Tuning a minibinder against a SnoaL-like protein

The target is a SnoaL-like domain-containing protein from Actinomycetota.

Target sequence: MSRFADLPPAAQRARMESTIRTYFDGCNEADVAKMAAQFTPDAVHYFPPGLEGPWAGNTTIAENWRRLVLTIGSAWSIERLVVEPETFQAVIEWTHWKTRPGGYLRGDEWYRFDPDTGLITEIRAFYASASDGRSEVTLQGYDYAAGGHHMEPPVKRPHPDAEYAATEH

Starting binder: MKKFKLKNLSEESIEKLSDKIKDEIDELSDEELIAKLALYSFGGGGFPEPTEEFIEDVKKNPEIYDFYRQLLDYIKSEEFKKLRK

Predicted complex (target, then binder):
Amino acid sequence: MSRFADLPPAAQRARMESTIRTYFDGCNEADVAKMAAQFTPDAVHYFPPGLEGPWAGNTTIAENWRRLVLTIGSAWSIERLVVEPETFQAVIEWTHWKTRPGGYLRGDEWYRFDPDTGLITEIRAFYASASDGRSEVTLQGYDYAAGGHHMEPPVKRPHPDAEYAATEH
Amino acid sequence: MKKFKLKNLSEESIEKLSDKIKDEIDELSDEELIAKLALYSFGGGGFPEPTEEFIEDVKKNPEIYDFYRQLLDYIKSEEFKKLRK
């Protein structure tokens, strides 16, 4: 099979979008193998200043997201997705729902893709606002409902014991 | 069977988590501290204090409990304290 960079732009675009959406499906399913398969082995996920990160390695990224699902009931929605095949990049707006303690974060993140494999090599995440002890991280004054954003998490989280069998649900 | 490893947290992340609980480490039970670490490990916004329900949920999840128990034990260790110089 030829390099990802040698595919037609329409195929590159479809693959990049599918890779991102499959990654988010993996996150919401707490499926480590599904998440890790979307990244190169040495991929890095960067975060705003905070308590964790950067996360280096596809397995580390995936295992840390599973940990968050299991601990705080994390769920994610994609609000917007823009793909730029010519530079092997994409940008999304996301929401990270912390369904057990409550609260959520709005933000965006930039993706870089490997021209050879089409896998994610880098994510740089940006929060909509600074953390200041509030339960919600949002743009000041923006009407998220009117903007067509999700106003509730895409999945309900059952009792923690049930989440150990997430691949069956 | 163990899905989470302490090595998946950077030393910097562990230092920040330690700072979050340092004023309570001698006042709260280990179970309360473990639950606080679980709430704060990825804090991109304010987290409320852990409820008794959340503390019990963490205890019922051995993968998560073991991970944060190891983290707490490391934060309390002389090895970690020496690295904080």

All structures and binding outcomes here are computed predictions, and none comes from an assay.

Would you expect tyrosine in place of the binder's Leu17 to destabilise the complex? This first-helix leucine rests against the target's Leu51.

Result: No, the complex is likely stabilised. Tyr17 keeps that contact and also packs against and hydrogen-bonds to the target's Glu52, probably helped by its longer reach and hydroxyl group. This design becomes the running best.

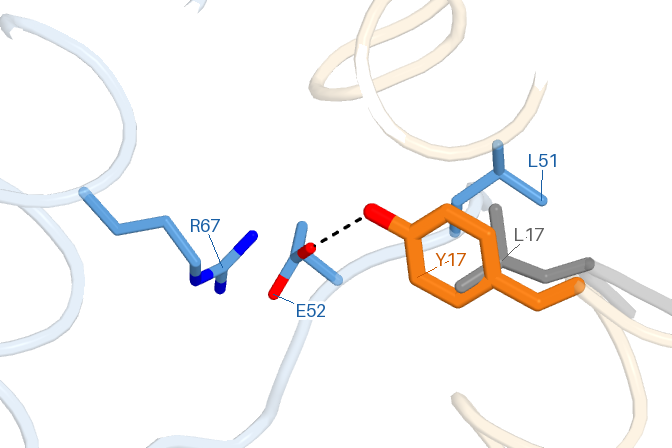
Tyrosine (new, orange) in place of binder Leu17 (old, gray), with target Leu51, Glu52 and Arg67 (blue). Each close-up shows one of several predicted models, with close polar atoms joined by dashes; the description keeps to bonds found in a majority of the models.

With glutamate in place of Phe67, how does the binder compare with the running best? The ring, in the fourth helix, lies against the target's Arg67.

Result: It is predicted to bind far worse. Glu67 forms a salt bridge with that arginine, but the binder shifts and its Asn8 loses contacts with target Thr60 and Glu63. An exposed charge pair seems a poor trade for aromatic packing, so Phe67 stays.

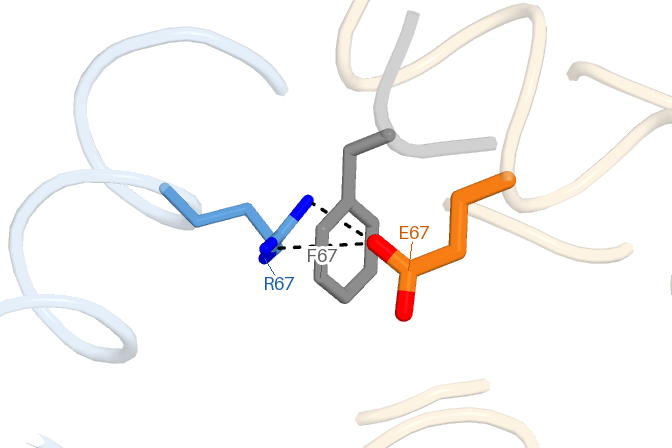
Glutamate in place of binder Phe67, beside target Arg67.

Does glutamate in place of Gly43 weaken binding? This loop glycine has no steady contact with the target.

Result: No, predicted binding looks unaffected. Glu43 meets target Gly50 and Leu51, while the binder's Asp57 lets go of target His159. Gains and losses may cancel, and the glycine is kept.

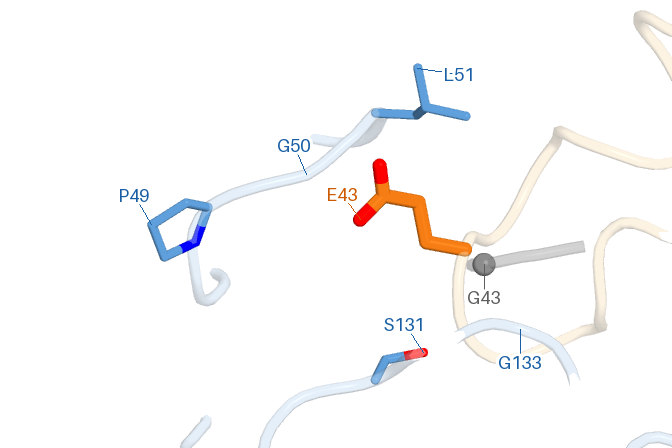
Glutamate in place of binder Gly43, near target Pro49, Gly50 and Leu51.

Would you expect tyrosine in place of Asn8, together with leucine in place of Tyr17, to destabilise the complex? Asn8, in the opening loop, hydrogen-bonds to target Thr60 and Glu63, and Tyr17 holds target Leu51 and Glu52.

Result: Yes, the complex is likely much less stable. Tyr8 packs against the target's Glu63 but loses both of those hydrogen bonds, and Leu17 only grazes Leu51. Undoing the earlier gain probably contributes, though the blame cannot be apportioned. Neither substitution is kept.

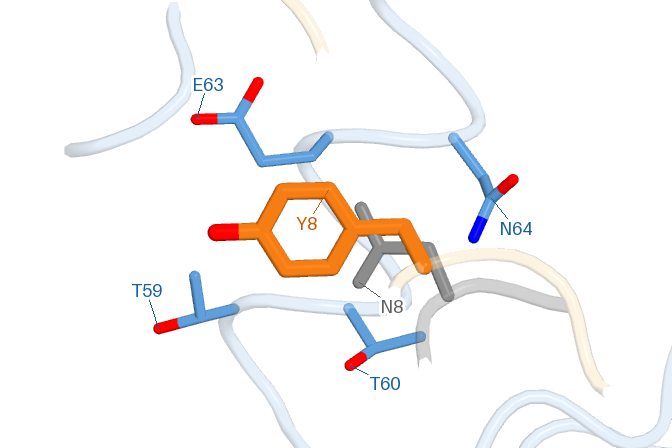
Tyrosine in place of binder Asn8, with target Thr60, Glu63 and Asn64.

Following tyrosine in place of Gly45 and glutamine in place of Asp57, how does the binder compare? The loop glycine brushes target Lys98, Gly133 and Arg134. Asp57, in the third helix, pairs with target Arg100 and hydrogen-bonds to His159, but sits near the like-charged Asp161.

Result: It is expected to bind comparably. Tyr45 packs against target Lys98 and Leu105, while Gln57 gives up both the polar bonds and the repulsion. These effects may offset each other, and the running best stands.

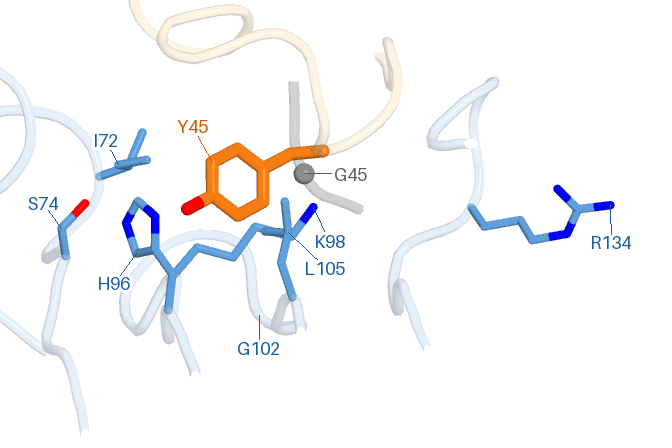
Tyrosine in place of binder Gly45, with target residues including Lys98, Leu105 and Arg134.

Does valine in place of Ile64 weaken binding? This fourth-helix isoleucine sits against target Arg67, Leu70 and Thr71.

Result: No, it strengthens predicted binding. Val64 retains Leu70 and Thr71, and the binder's Phe4 now settles against target Glu63, Arg66 and Arg67. The smaller side chain may let its neighbours fit better. Val64 is carried forward.

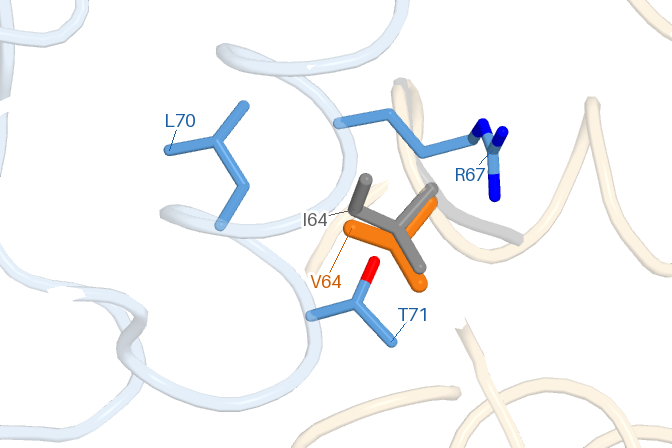
Valine in place of binder Ile64, with target Arg67, Leu70 and Thr71.

Would you expect isoleucine in place of Leu9 and proline in place of Gly43 to destabilise the complex? Both loop residues make only glancing contacts, Leu9 with target Glu52 and Arg67, and Gly43 with target Leu51, Lys98 and Ser131.

Result: No, stability likely stays about the same. The binder repositions, with Pro43 against target Phe47 and Tyr127 and nearby backbone bonding to target Ser131. Its Phe4 loses its packing, however, so one patch seems traded for another. Neither substitution is adopted.

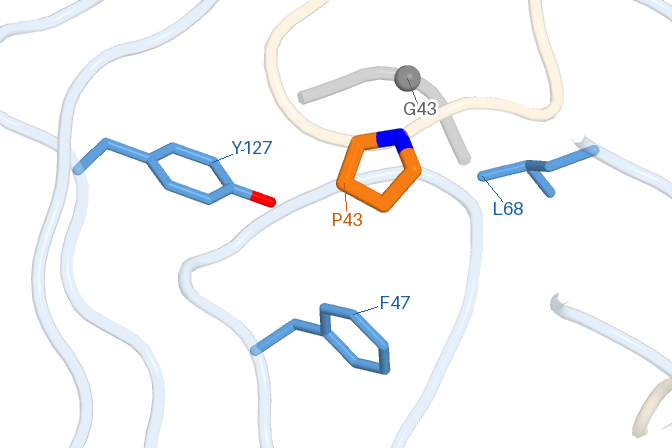
Proline in place of binder Gly43, with target Phe47, Leu68 and Tyr127 and the old binder overlaid on the new pose.

With leucine in place of Asn8 and arginine in place of Gly45, how does the binder compare? Asn8 hydrogen-bonds to target Thr60 and Glu63, while Gly45 skims the target loop around Arg134.

Result: It is predicted to bind better. Leu8 packs against target Thr60, Glu63 and Asn64 and preserves a backbone hydrogen bond to Asn64. Arg45 reaches target Glu136 to form a salt bridge. Either the packing or the charge pair could be responsible, and both substitutions join the running best.

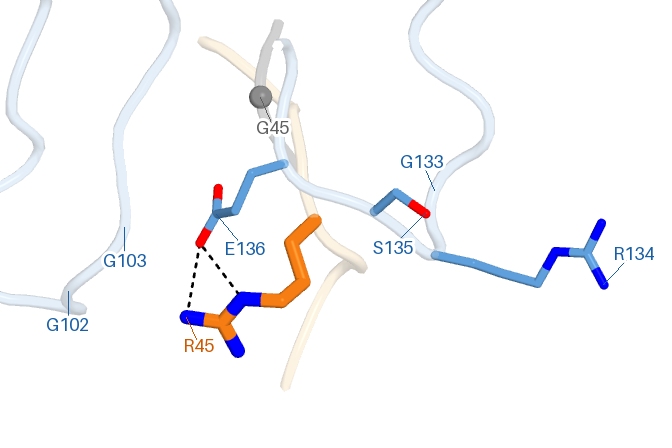
Arginine in place of binder Gly45, with target Gly133 through Glu136 and the old binder overlaid on the new pose.

Does glutamate in place of Lys3 weaken binding? This lysine in the opening loop has no lasting target contact.

Result: Yes, in the prediction it does. Glu3 makes no steady contact either, but neighbouring Phe4 comes away from target Arg66, Arg67 and Leu70. Reversing the charge may unsettle the loop, so Lys3 stays.

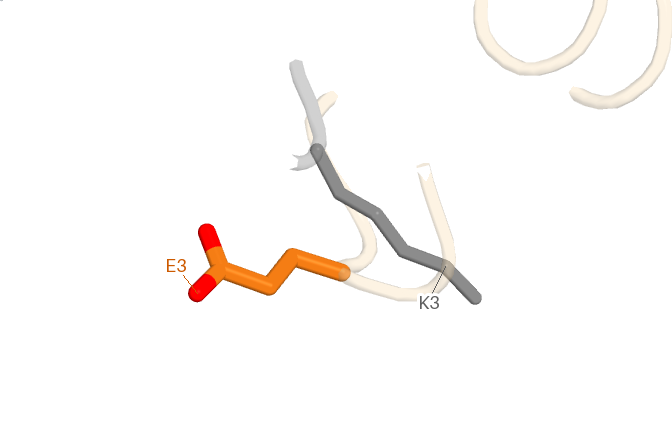
Glutamate in place of binder Lys3, with the old binder overlaid on the new pose and no target residue close enough to draw.

Would you expect glutamate in place of the binder's Phe47 to destabilise the complex? This loop residue makes no regular contact with the target.

Result: No, stability is likely unchanged. Glu47 also stays clear. The binder's Arg45 loses its salt bridge to target Glu136, hinting that this bridge is not essential. The running best is retained.

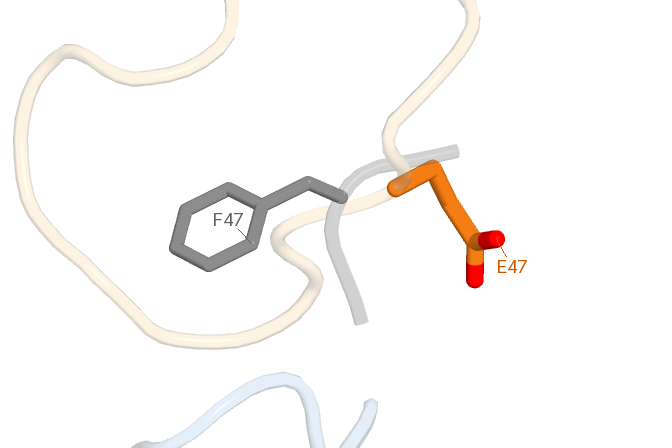
Glutamate in place of binder Phe47, with no target residue close enough to draw.

Following methionine in place of Phe42, again with glutamate in place of Phe47, how does the binder compare? Phe42 nestles among the target's Phe47, Glu52, Trp55, Trp65, Leu68 and His96, and its backbone hydrogen-bonds to Lys98. The binder's own Phe47 lies away from the target.

Result: It is expected to bind worse. Met42 keeps most of those neighbours but loses Trp55 and the backbone bond, and the binder's Phe4 disengages. Since Glu47 alone makes little difference, methionine is the likelier cause, perhaps fitting this aromatic pocket less well than a ring. Both are dropped.

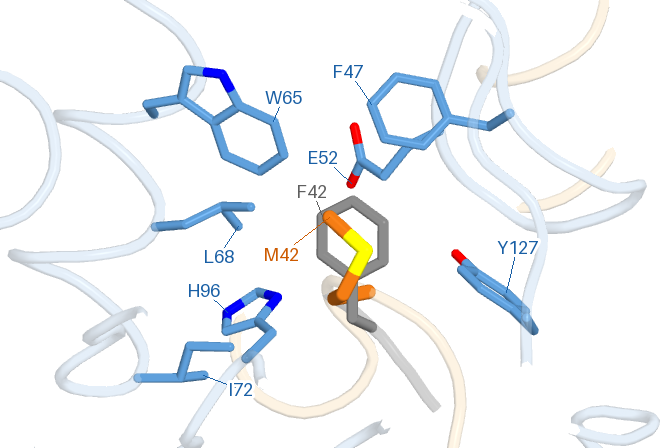
Methionine in place of binder Phe42, with target residues including Phe47, Trp65, Leu68 and His96.

Does leucine in place of Phe4 weaken binding? The ring, in the opening loop, lies across target Arg66, Arg67 and Leu70.

Result: Yes, binding is predicted to weaken. Leu4 finds no steady contact, and the binder's Leu8 stops packing against target Asn64. Hydrophobicity alone seems insufficient here, and Phe4 stays.

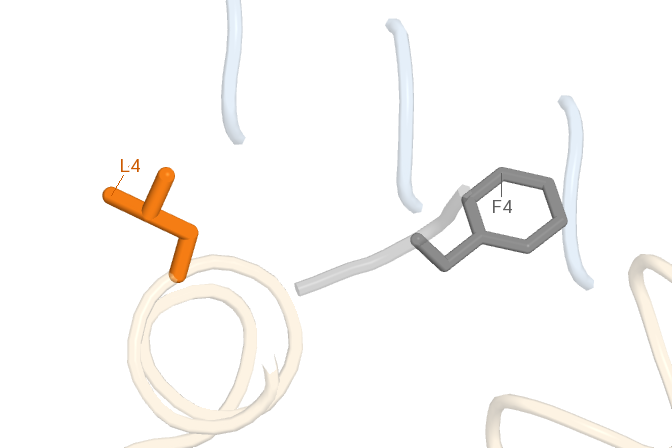
Leucine in place of binder Phe4, with the old binder overlaid on the new pose and no target residue close enough to draw.

Would you expect tyrosine in place of Phe4 to destabilise the complex? This adds a hydroxyl to the ring that covers target Arg66, Arg67 and Leu70.

Result: Yes, the complex is likely destabilised. Tyr4 does not hold that patch, and the binder's Leu8 and Leu39 lose packing against target Asn64 and Pro101, respectively. The site may not accommodate a polar tip, and the substitution is set aside.

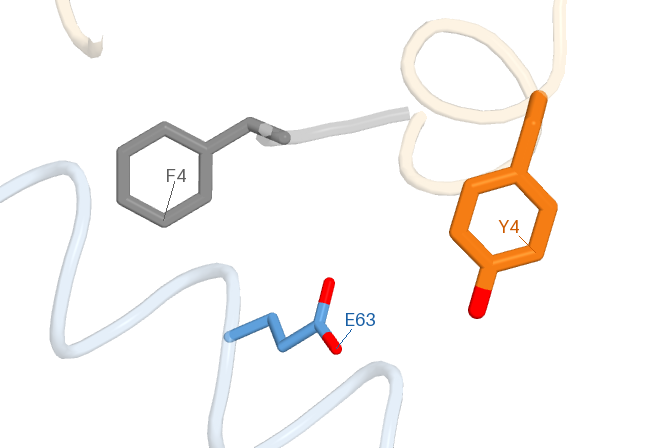
Tyrosine in place of binder Phe4, with target Glu63 and the old binder overlaid on the new pose.

With proline in place of the binder's Glu52 and aspartate in place of its Asn61, how does it compare? Glu52, in the third helix, has no steady target contact, and Asn61, in the following loop, just brushes target Leu70.

Result: It is predicted to bind worse. Pro52 stays off the target, and Asp61 only grazes target Leu70 and Pro160. The contacts do not explain the loss, and neither substitution is kept.

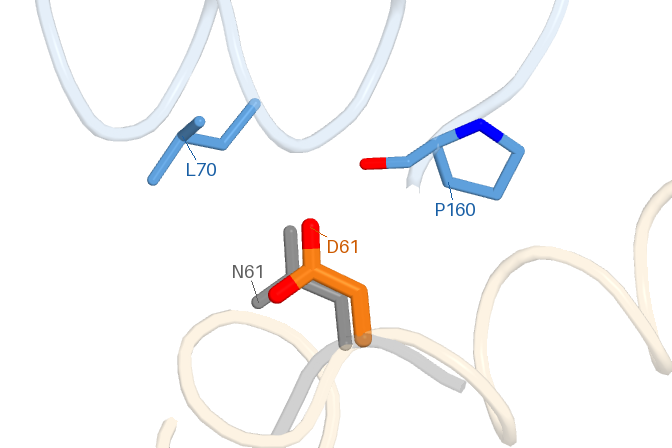
Aspartate in place of binder Asn61 in the paired substitution, with target Leu70 and Pro160.

Does aspartate in place of Asn61 weaken binding on its own? The asparagine has only that light contact with target Leu70.

Result: Yes, predicted binding is weaker. Asp61 remains peripheral, but the binder's Leu8, Phe42 and Arg45 lose contacts with target Asn64, His96 and Glu136, respectively. The added charge may act indirectly, and could account for the previous result too. Asn61 stays.

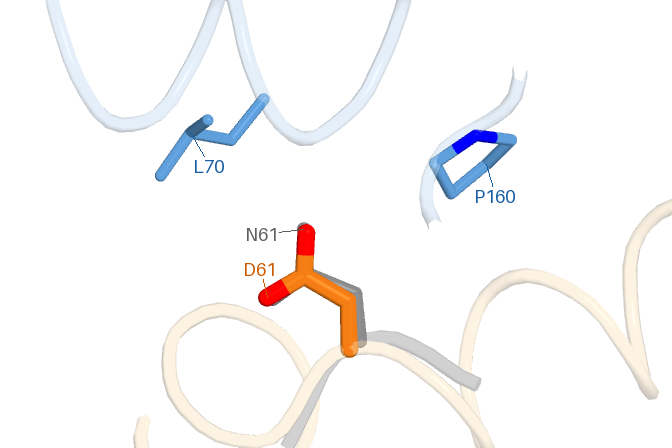
Aspartate alone in place of binder Asn61, with target Leu70 and Pro160.

Would you expect arginine in place of Phe4 to destabilise the complex? The phenylalanine rests on target Arg66, Arg67 and Leu70.

Result: Yes, the complex is likely less stable. Arg4 makes no steady contact, and the binder's Leu8 again loses packing against target Asn64. Charge repulsion is plausible, but leucine and tyrosine also fall short, so the shared cause is probably the loss of phenylalanine's fit. Phe4 remains.

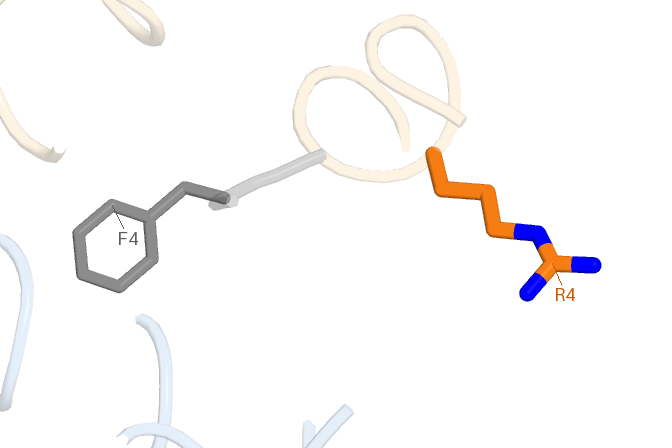
Arginine in place of binder Phe4, with the old binder overlaid on the new pose and no target residue close enough to draw.

Following aspartate in place of the binder's Glu63, how does it compare with the running best? This fourth-helix glutamate forms a salt bridge with target Arg66.

Result: It is expected to bind worse. Asp63 has the same charge but no steady contact, probably because it is too short to reach the arginine. Glu63 stays.

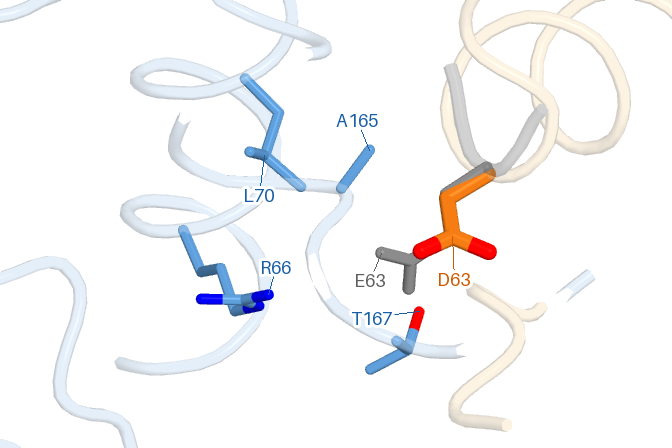
Aspartate in place of binder Glu63, with target residues including Arg66 and Leu70.

The best design overall carries Leu8, Tyr17, Arg45 and Val64. It is predicted to bind far better than the starting binder, with a confidently modelled interface.

Final binder: MKKFKLKLLSEESIEKYSDKIKDEIDELSDEELIAKLALYSFGGRGFPEPTEEFIEDVKKNPEVYDFYRQLLDYIKSEEFKKLRK

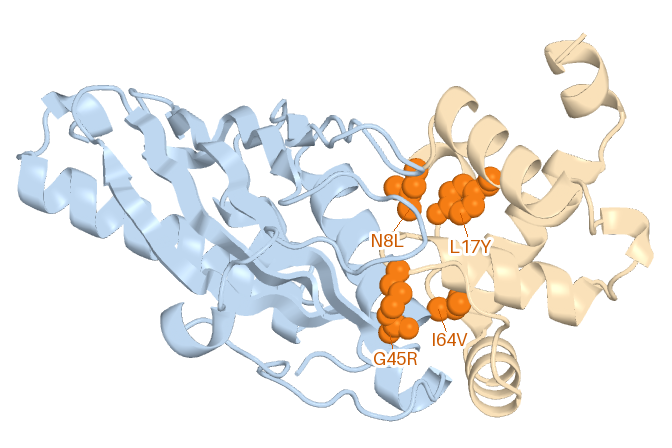
The final complex, with the target pale blue, the binder pale orange and side chains that differ from the start as orange spheres.

The predictions favor a binder that covers the target helix around Arg66, Arg67, Leu70 and Thr71 with phenylalanines at positions 4 and 67, a compact valine at 64 and a glutamate at 63 long enough to reach Arg66. They also favor phenylalanine at 42 for the target's aromatic pocket, and tyrosine at 17 to span target Leu51 and Glu52. Leucine at 8 and arginine at 45 are favored as a pair, with their separate contributions unknown.

Binder positions 43 and 47 look tolerant of the substitutions tried. The predictions argue against replacing Phe4 or Phe42, trading the ring at 67 for a salt bridge, shortening the acid at 63, or adding negative charge at 3 or 61, even though those two positions have little or no contact with the target.